# Single-residue variants of a minibinder against a putative zinc ribbon protein

The target is a putative zinc ribbon domain-containing protein from a Flavobacteriales bacterium, possibly one domain of it: MGLEKFCQSCMLPKDHEMFEKGTEQDGTENGSYCKLCYVEGEFTQQETIKSAKDMQSFVKGVLKKQGVGKVKRWFYTIGIPRLERWNKN

The starting design is a 69-residue minibinder: HKKDKILAKAKRKHWSLTEAMEFMDEVEEVVEEYMKQGDFDAVMEIAEETMEVGAAVGGVIIANYLNNN

This is the structural model for those sequences.
């Protein structure tokens, strides 16, 4: 499955106009992560988002606030554990 | 057959947002039917093949929420 098209933390599509690359500490860009997830060399919200499951819950919560049903929320987030940030050692 | 139609359509490479959202509505209806039948192999097969489209739709919804907040 070609998941490289998405932010490797939260699954935001890289080809979406809202996508902005994350940044390293020296200000250079990291194209694997979006700006919402990765800023100045560190992942954001690390106190509350520590695992793929936490990220899934966060994303599902936002989707629920937008009126997205339970089945769709599952479908939209099922790929998160396979992303590079979470699919690893 | 509903599963086969979904899987064939999921192979499209080019989606407008509207088309993707409508497709995910169709997917949801079909998946719920398979879930009621207990055919979870069909559910997972559909999920694997529609994961990209689903992530794209979900991502747009999230991006719009964050842009407005």
């Amino acid at each position: 499955m070609g998941l490289e098209k998405f932010c490797q933390s939260c699954m935001l599509p890289k080809d979406h106009e809202m996508f902005e690359k994350g940044t390293e500490q020296d200000g250079t860009e990291n194209g694997s992560y979006c700006k919402l997830c990765y800023v100045e060399g560190e992942f954001t919200q690390q106190e509350t988002i520590k695992s793929a499951k936490d990220m899934q819950s966060f994303v599902k919560g936002v989707l629920k606030k937008q009126g997205v049903g339970k089945v769709k929320r599952w479908f939209y987030t099922i790929g998160i554990p396979r992303l590079e940030r979470w699919n690893k050692n | 057959h509903k599963k086969d139609k979904i899987l064939a359509k999921a192979k499209r490479k080019h989606w407008s947002l509207t088309e993707a959202m409508e497709f995910m509505d169709e997917v949801e209806e079909v998946v719920e039917e398979y879930m009621k039948q207990g055919d979870f192999d069909a559910v997972m097969e559909i999920a694997e093949e529609t994961m990209e489209v689903g992530a794209a739709v979900g991502g747009v919804i999230i991006a719009n929420y964050l842009n407005n907040n």

The site spans helices and loops of the target. Its helical residues Trp74, Phe75 and Tyr76 form an aromatic patch that meets helices 2 and 3 of the binder. The later part of helix 3 reaches the target's helical Val59, Val62, Leu63 and Gln66, and the same helix runs along target loops bearing Phe6, Met11, His16 and Met18. Salt bridges join binder Asp25 and Glu28 to target Lys72, binder Glu48 to target Arg82, and binder Glu52 to target Lys5.

All structures, and all judgments of whether an edit strengthens, weakens or preserves binding, are computed rather than measured. Each variant makes one edit to the parent sequence, meaning the best design up to that point.

## Gly58 to Arg

For Gly58 to Arg, the predicted change in binding is a decrease. The glycine, in helix 3, lies just within reach of target Leu63 and Tyr76. Arginine cannot be placed reliably, so its contacts offer no explanation, although a long, charged side chain may simply lack room beside these largely nonpolar residues. Gly58 stays.

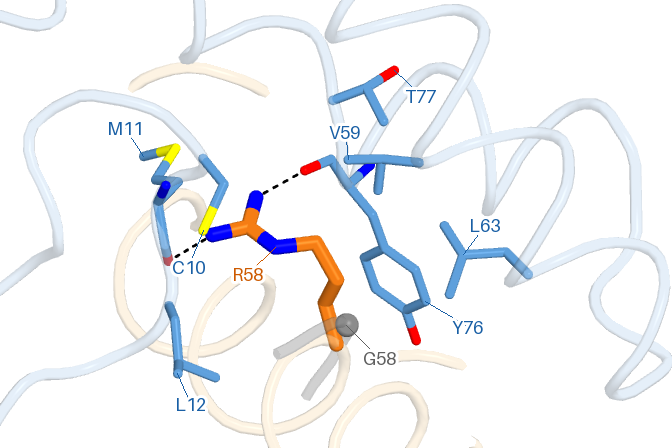
Gly58 to Arg near target Met11, Val59, Leu63 and Tyr76, with the old side chain in gray, the new one in orange and target residues in blue. Only one of the repeated predictions is pictured each time, with dashes for its possible hydrogen bonds; the description keeps to bonds found in a majority of the models.

## Ala56 to Phe

Set against the parent sequence, the Ala56 to Phe variant is superior in predicted binding. Alanine at this helix 3 position grazes target Phe6 and Pro13, and phenylalanine grazes only Phe6, so direct contacts do not explain the gain. Elsewhere, binder Asn64 gains a hydrogen bond to target His16 and binder Ile61 leaves target Val68, suggesting that the helix settles a little differently. Phe56 is carried forward.

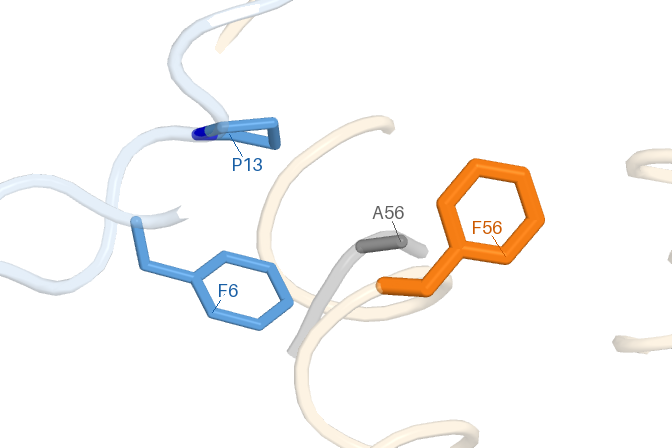
Ala56 to Phe, with target Phe6 and Pro13.

## Asn67 to Ile

The binder carrying Asn67 to Ile roughly matches the parent sequence in predicted binding. Near the end of helix 3, asparagine rests on target Met18, while isoleucine meets both Met18 and Glu17. A nonpolar side chain suits methionine but offers little to a charged glutamate, which may be why no benefit appears. The parent sequence is unchanged.

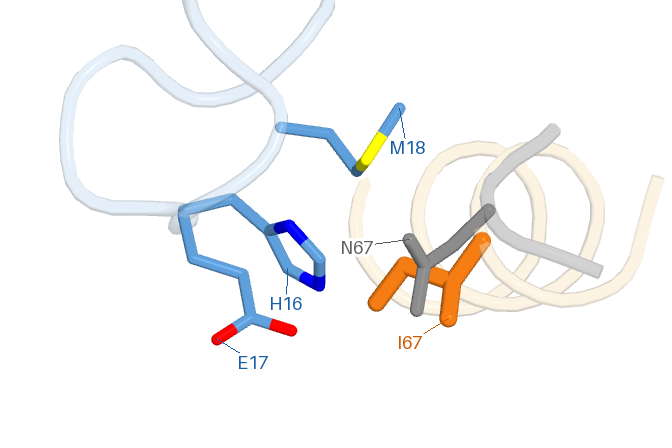
Asn67 to Ile, with target His16, Glu17 and Met18.

## Glu48 to Tyr

The predicted effect of Glu48 to Tyr is that binding gets neither stronger nor weaker. The helix 3 glutamate forms a salt bridge with target Arg82, whereas tyrosine lies against Arg82 and Ile78. Aromatic rings can pack well on arginine and on aliphatic groups, so the new surface plausibly compensates for the lost charge pair. Glu48 is retained.

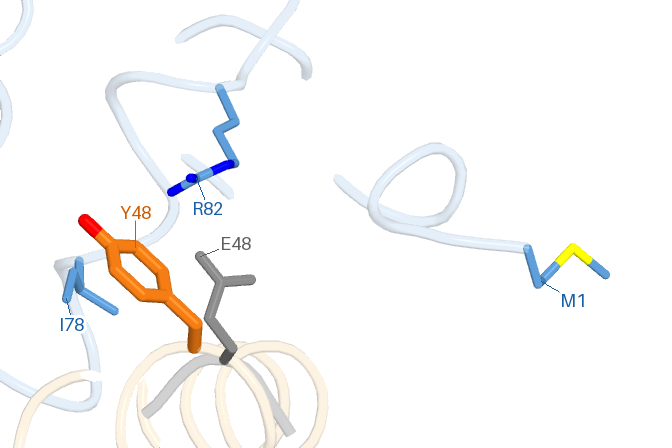
Glu48 to Tyr, with target Met1, Ile78 and Arg82.

## Met24 to Val

With Met24 to Val, the binder is expected to bind less tightly. Methionine reaches from helix 2 to target Phe75 and Tyr76. Valine keeps these partners and adds Lys72, but binder Val31 and Ile46 lose target Phe75, and binder Met44 loses target Trp74. New contacts from binder Thr50, Glu52 and Ile61 to target Phe75, Met1 and Val68, respectively, do not make up the difference. The short, branched side chain seems to alter how both helices enclose the aromatic patch, and Met24 stays.

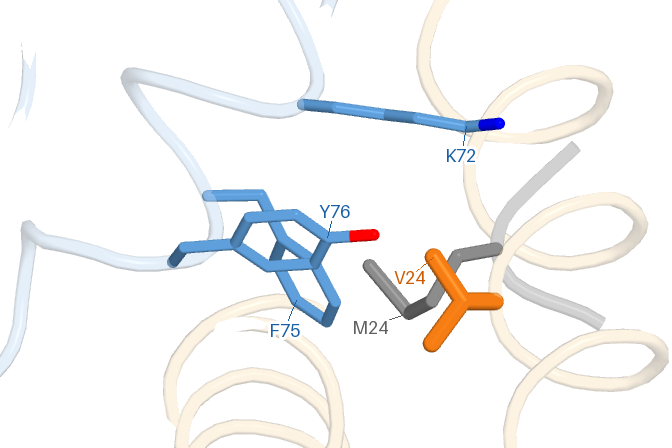
Met24 to Val, with target Lys72, Phe75 and Tyr76.

## Leu66 to Ser

Changing Leu66 to Ser loosens the binder's modelled hold on the target. Leucine, late in helix 3, brushes target Met18 and Leu36, and serine retains only a faint contact with Leu36. Binder Ile61 regains target Val68, without rescuing the variant. Even a loosely packed leucine may shield nonpolar surface, and it generally supports a helix better than serine does. The edit is dropped.

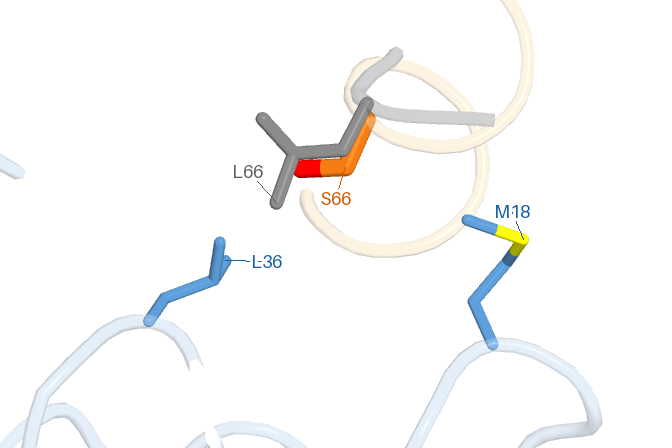
Leu66 to Ser, with target Met18 and Leu36.

## Ile62 to Thr

For Ile62 to Thr, the computed change in binding is an increase. Isoleucine in helix 3 sits against target Val59, Val62 and Leu63, while threonine keeps only Val62. Reduced nonpolar contact does not by itself explain an improvement. One possibility is that the smaller side chain, still branched near the backbone, fits more easily against this target helix. Thr62 joins the parent sequence.

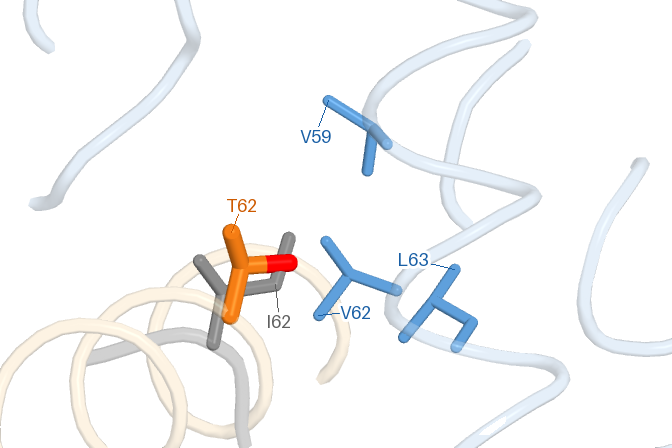
Ile62 to Thr, with target Val59, Val62 and Leu63.

## Ile61 to Leu

Compared with the parent sequence, the Ile61 to Leu variant has superior predicted binding. Isoleucine at this helix 3 position contacts target Leu63 and Gln66. Leucine stays on Leu63, and the link to Gln66 becomes a backbone hydrogen bond. Because the two side chains are isomers, shape is the likely cause: moving the branch outward may let the backbone approach its partner. Leu61 is carried forward.

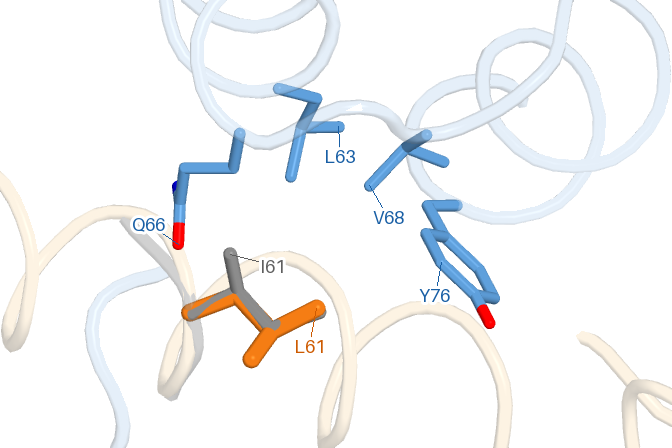
Ile61 to Leu, with target Leu63, Gln66, Val68 and Tyr76.

## Glu28 to Trp

The binder carrying Glu28 to Trp falls far below the parent sequence in predicted binding. The helix 2 glutamate lies along target Val71 and Lys72 and pairs with the lysine's charge, whereas tryptophan keeps only Val71. Binder Val27 and Ile46 also lose target Phe75, and binder Val43 loses target Trp74. The large penalty probably combines a broken salt bridge with disturbed packing on the aromatic patch. Glu28 stays.

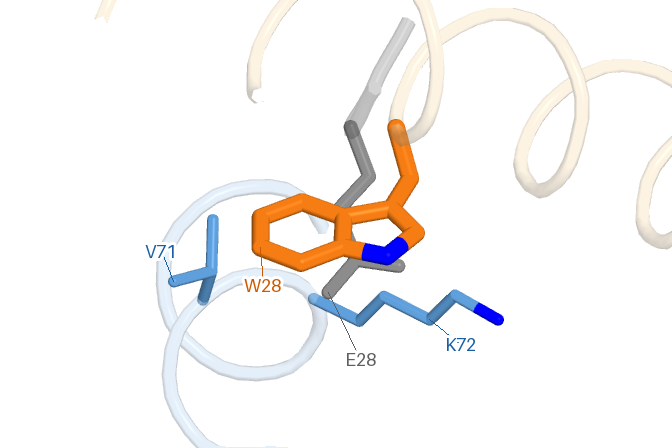
Glu28 to Trp, with target Val71 and Lys72.

## Phe56 to Tyr

Phe56 to Tyr is predicted to make binding neither stronger nor weaker. In the current parent sequence, binder Phe56 rests against target Phe6, and tyrosine does the same. The shared ring appears to be what matters, with the hydroxyl adding no evident interaction. Phe56 is retained.

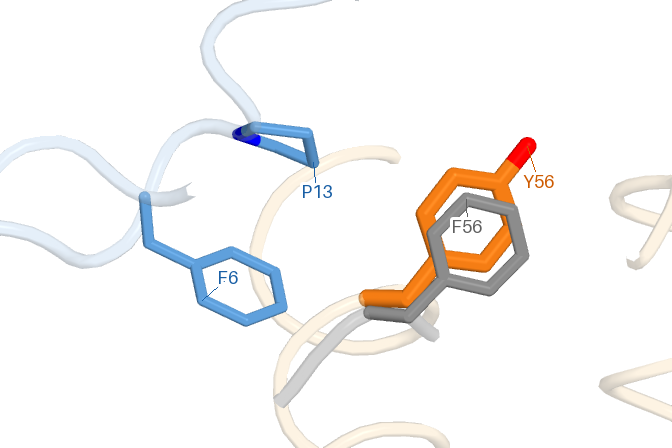
Phe56 to Tyr, with target Phe6 and Pro13.

## Gly54 to Leu

With Gly54 to Leu, binding is expected to be less tight. Both residues only skim target Phe75 and Tyr76 from helix 3, so the added bulk finds little to grip. Binder Glu52 loses its packing and salt bridge with target Lys5, and binder Ala55 loses target Phe6, although binder Met24, Phe56 and Ala63 gain target Lys72, Pro13 and Met18, respectively. Leucine may shift the helix relative to the target's N-terminal loop. The edit is dropped.

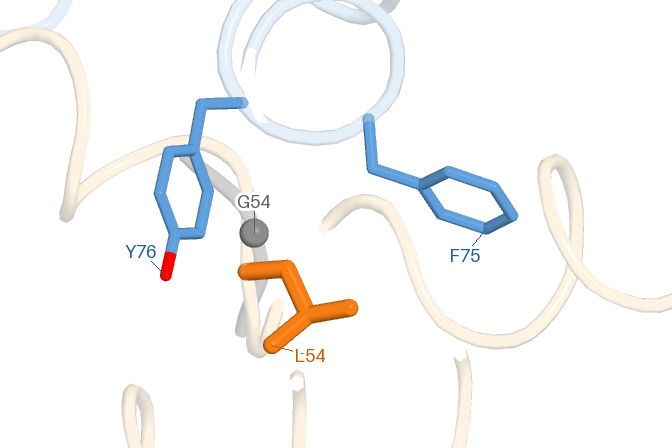
Gly54 to Leu, with target Phe75 and Tyr76.

## Met51 to Leu

Changing Met51 to Leu leaves the modelled hold on the target about the same. From helix 3, both side chains cover target Ile78, Gly79 and Arg82, and leucine also reaches Leu3. The adjacent binder Glu52 gains a hydrogen bond to the backbone of target Gly2 while losing its packing against Lys5. Either nonpolar residue of this size seems to serve, and Met51 stays.

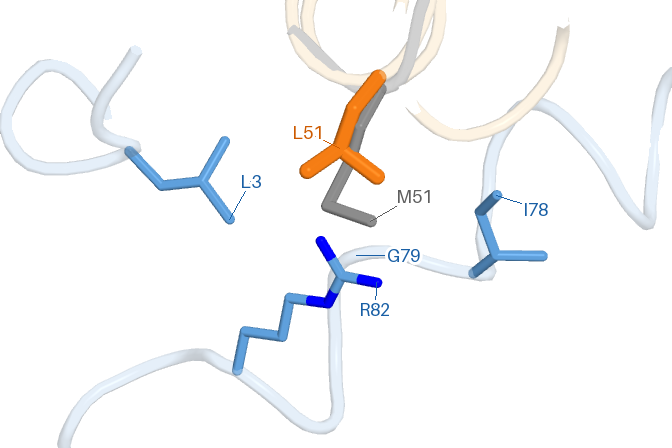
Met51 to Leu, with target Leu3, Ile78, Gly79 and Arg82.

## Tyr65 to Asn

For Tyr65 to Asn, the predicted change in binding is a decrease. Tyrosine, late in helix 3, spreads over target Val62, Lys65 and Gln66. Asparagine no longer reaches Lys65, and binder Glu52 loses its packing against target Lys5. A small amide may be a poor substitute for the broad face of a ring on this helical surface. Tyr65 is retained.

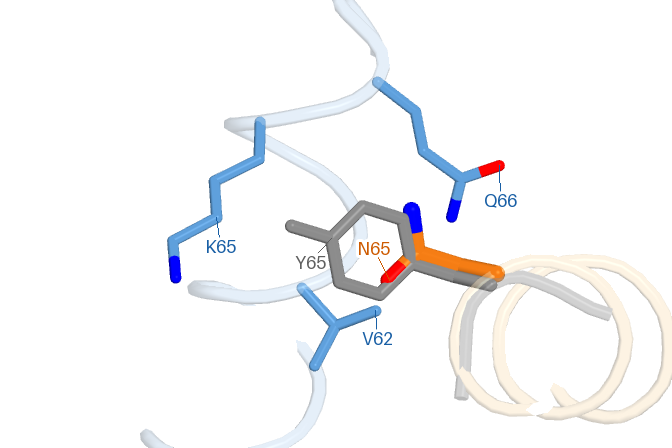
Tyr65 to Asn, with target Val62, Lys65 and Gln66.

## Asn67 to Ile alongside Leu61 and Thr62

When the Asn67 to Ile variant is set against the current parent sequence, its predicted binding is superior. Asparagine contacts target Met18 alone, while isoleucine now spans Met18 and Leu36, both nonpolar. Binder Phe56, Thr62 and Ala63 gain target Pro13, Val59 and Met18, respectively, though binder Asn64 loses its hydrogen bond to target His16.

The same edit is neutral before Leu61 and Thr62 are present. Those changes may position the helix end so that isoleucine finds target Leu36 instead of Glu17, but their separate roles in this are untested. Ile67 is carried forward.

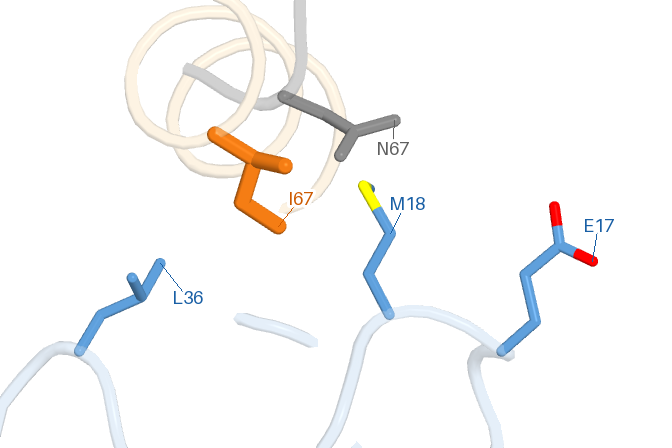
Asn67 to Ile, with target Glu17, Met18 and Leu36.

## Tyr65 to Leu

The binder carrying Tyr65 to Leu greatly underperforms the parent sequence in predicted binding. Leucine touches target Val62, Lys65 and Gln66 just as tyrosine does, so the local partners do not account for the drop. Nearby, binder Ala63 loses target Met18 and binder Ile67 loses target Leu36. A branched aliphatic group may seat the helix end less well than a flat ring. The edit is dropped.

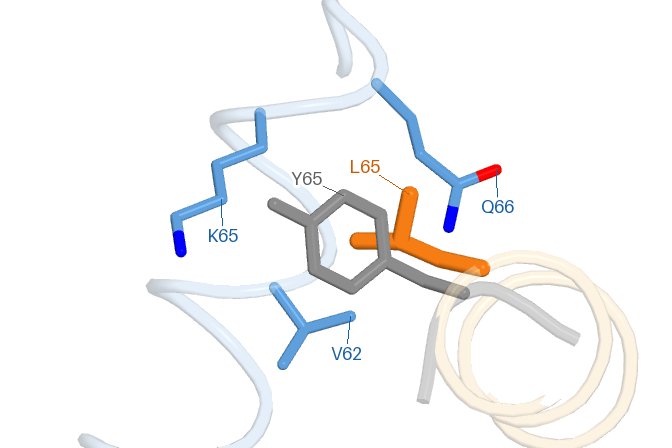
Tyr65 to Leu, with target Val62, Lys65 and Gln66.

## Glu52 to Trp

The predicted effect of Glu52 to Trp is weaker binding. The helix 3 glutamate touches target Gly2 and forms a salt bridge with Lys5. Tryptophan instead hydrogen-bonds to the Gly2 backbone and lies against target Leu3 and Phe6, while binder Ala63 and Ile67 lose target Met18 and Leu36, respectively. The added contacts apparently cannot repay the loss of the charge pair and the distant packing. Glu52 stays.

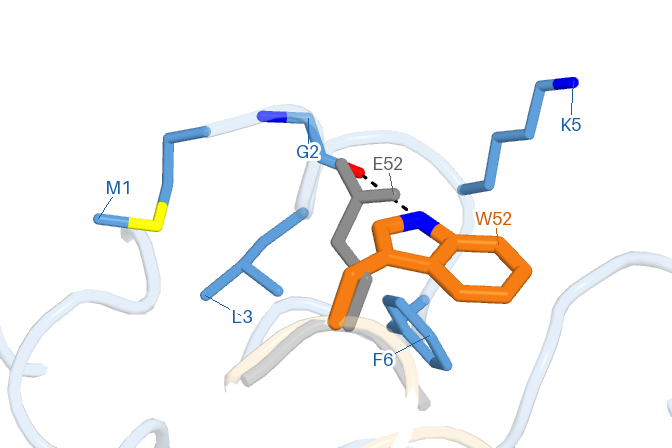
Glu52 to Trp, with target Gly2, Leu3, Lys5 and Phe6.

## Tyr65 to His

With Tyr65 to His, the binder is expected to bind about as tightly. Histidine keeps target Val62 but gives up Lys65 and Gln66. Binder Leu66 gains target Leu36, and binder Thr62 loses target Val59 and Val62. Since histidine is tolerated despite reaching less of the target than asparagine or leucine, an aromatic ring with a polar group seems more important here than reach. Tyr65 remains in the parent sequence.

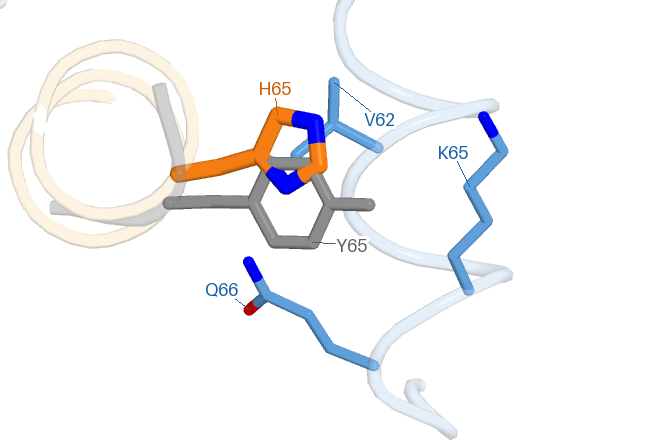
Tyr65 to His, with target Val62, Lys65 and Gln66.

## Glu52 to Lys

Changing Glu52 to Lys makes the modelled hold on the target looser. The salt bridge to target Lys5 disappears, and the new lysine makes only glancing contact with target Met1, Gly2, Leu3 and Phe6. Like charges may also repel. Together with the tryptophan variant, this points to a preference for an acidic residue, and Glu52 is retained.

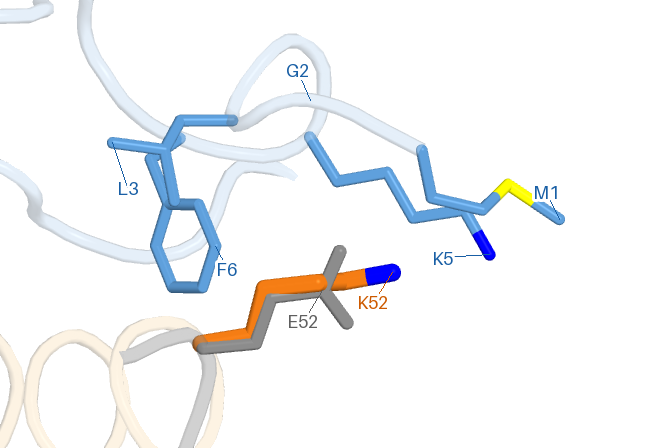
Glu52 to Lys, with target Met1, Gly2, Leu3, Lys5 and Phe6.

## Ala55 to Leu

For Ala55 to Leu, the computed change in binding is a decrease. Alanine in helix 3 nestles against target Phe6 and Met11, and leucine adds Leu3 and Gly79. Farther along, however, binder Thr62 loses target Val59, and binder Ala63 and Asn64 lose target Met18. The larger side chain may act as a wedge that lifts the end of the helix. Ala55 stays.

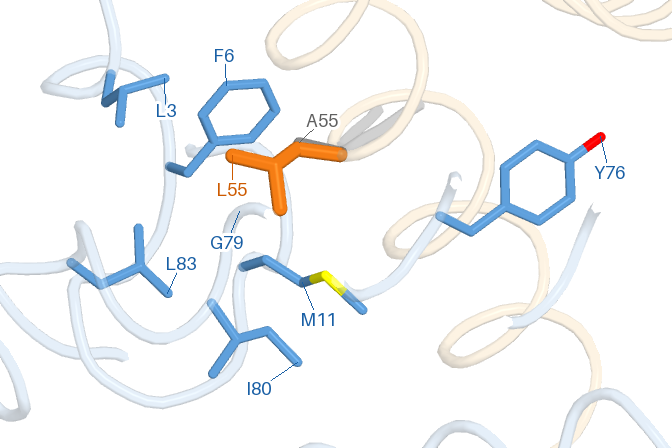
Ala55 to Leu, with target Leu3, Phe6, Met11 and Gly79 among the residues drawn.

## Ala56 to Phe, Ile61 to Leu, Ile62 to Thr and Asn67 to Ile together

The best design of the series carries these four edits, all in helix 3. Its predicted binding is far better than that of the starting design, and its interface is modelled with confidence.

Its sequence is: HKKDKILAKAKRKHWSLTEAMEFMDEVEEVVEEYMKQGDFDAVMEIAEETMEVGAFVGGVLTANYLINN

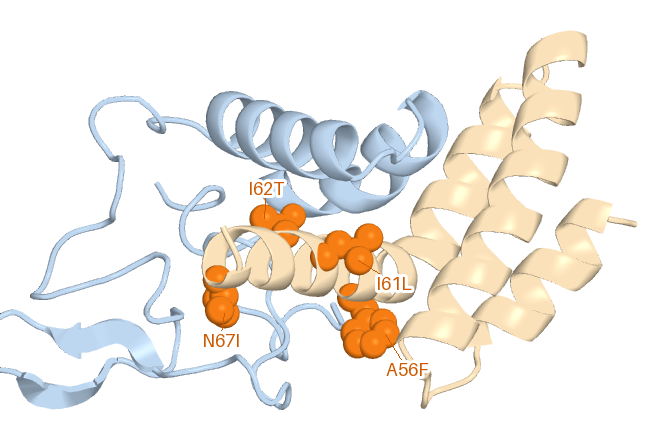
The whole final complex, with the target in pale blue, the binder in pale orange and side chains that differ from the start as orange spheres.

The predictions favor a binder that surrounds target Trp74, Phe75 and Tyr76 with nonpolar side chains, here Met24, Val27, Val31, Val43, Met44, Ile46, Ala47 and Val57. Around that core, they favor acidic residues at binder positions 28 and 52, facing target Lys72 and Lys5. Near target Arg82 there is more freedom, with glutamate or tyrosine serving at binder position 48 and methionine or leucine at 51.

Along the rest of binder helix 3, the preferences are an aromatic residue at 56, leucine at 61 and 66, threonine at 62, and tyrosine or histidine at 65. With Leu61 and Thr62 in place, isoleucine is favored at 67, against target Met18 and Leu36. The predictions disfavor bulky replacements for binder Gly54, Ala55 and Gly58, as well as valine at 24, asparagine at 65, serine at 66, and tryptophan or lysine at 52. They weigh most heavily against tryptophan at 28 and leucine at 65.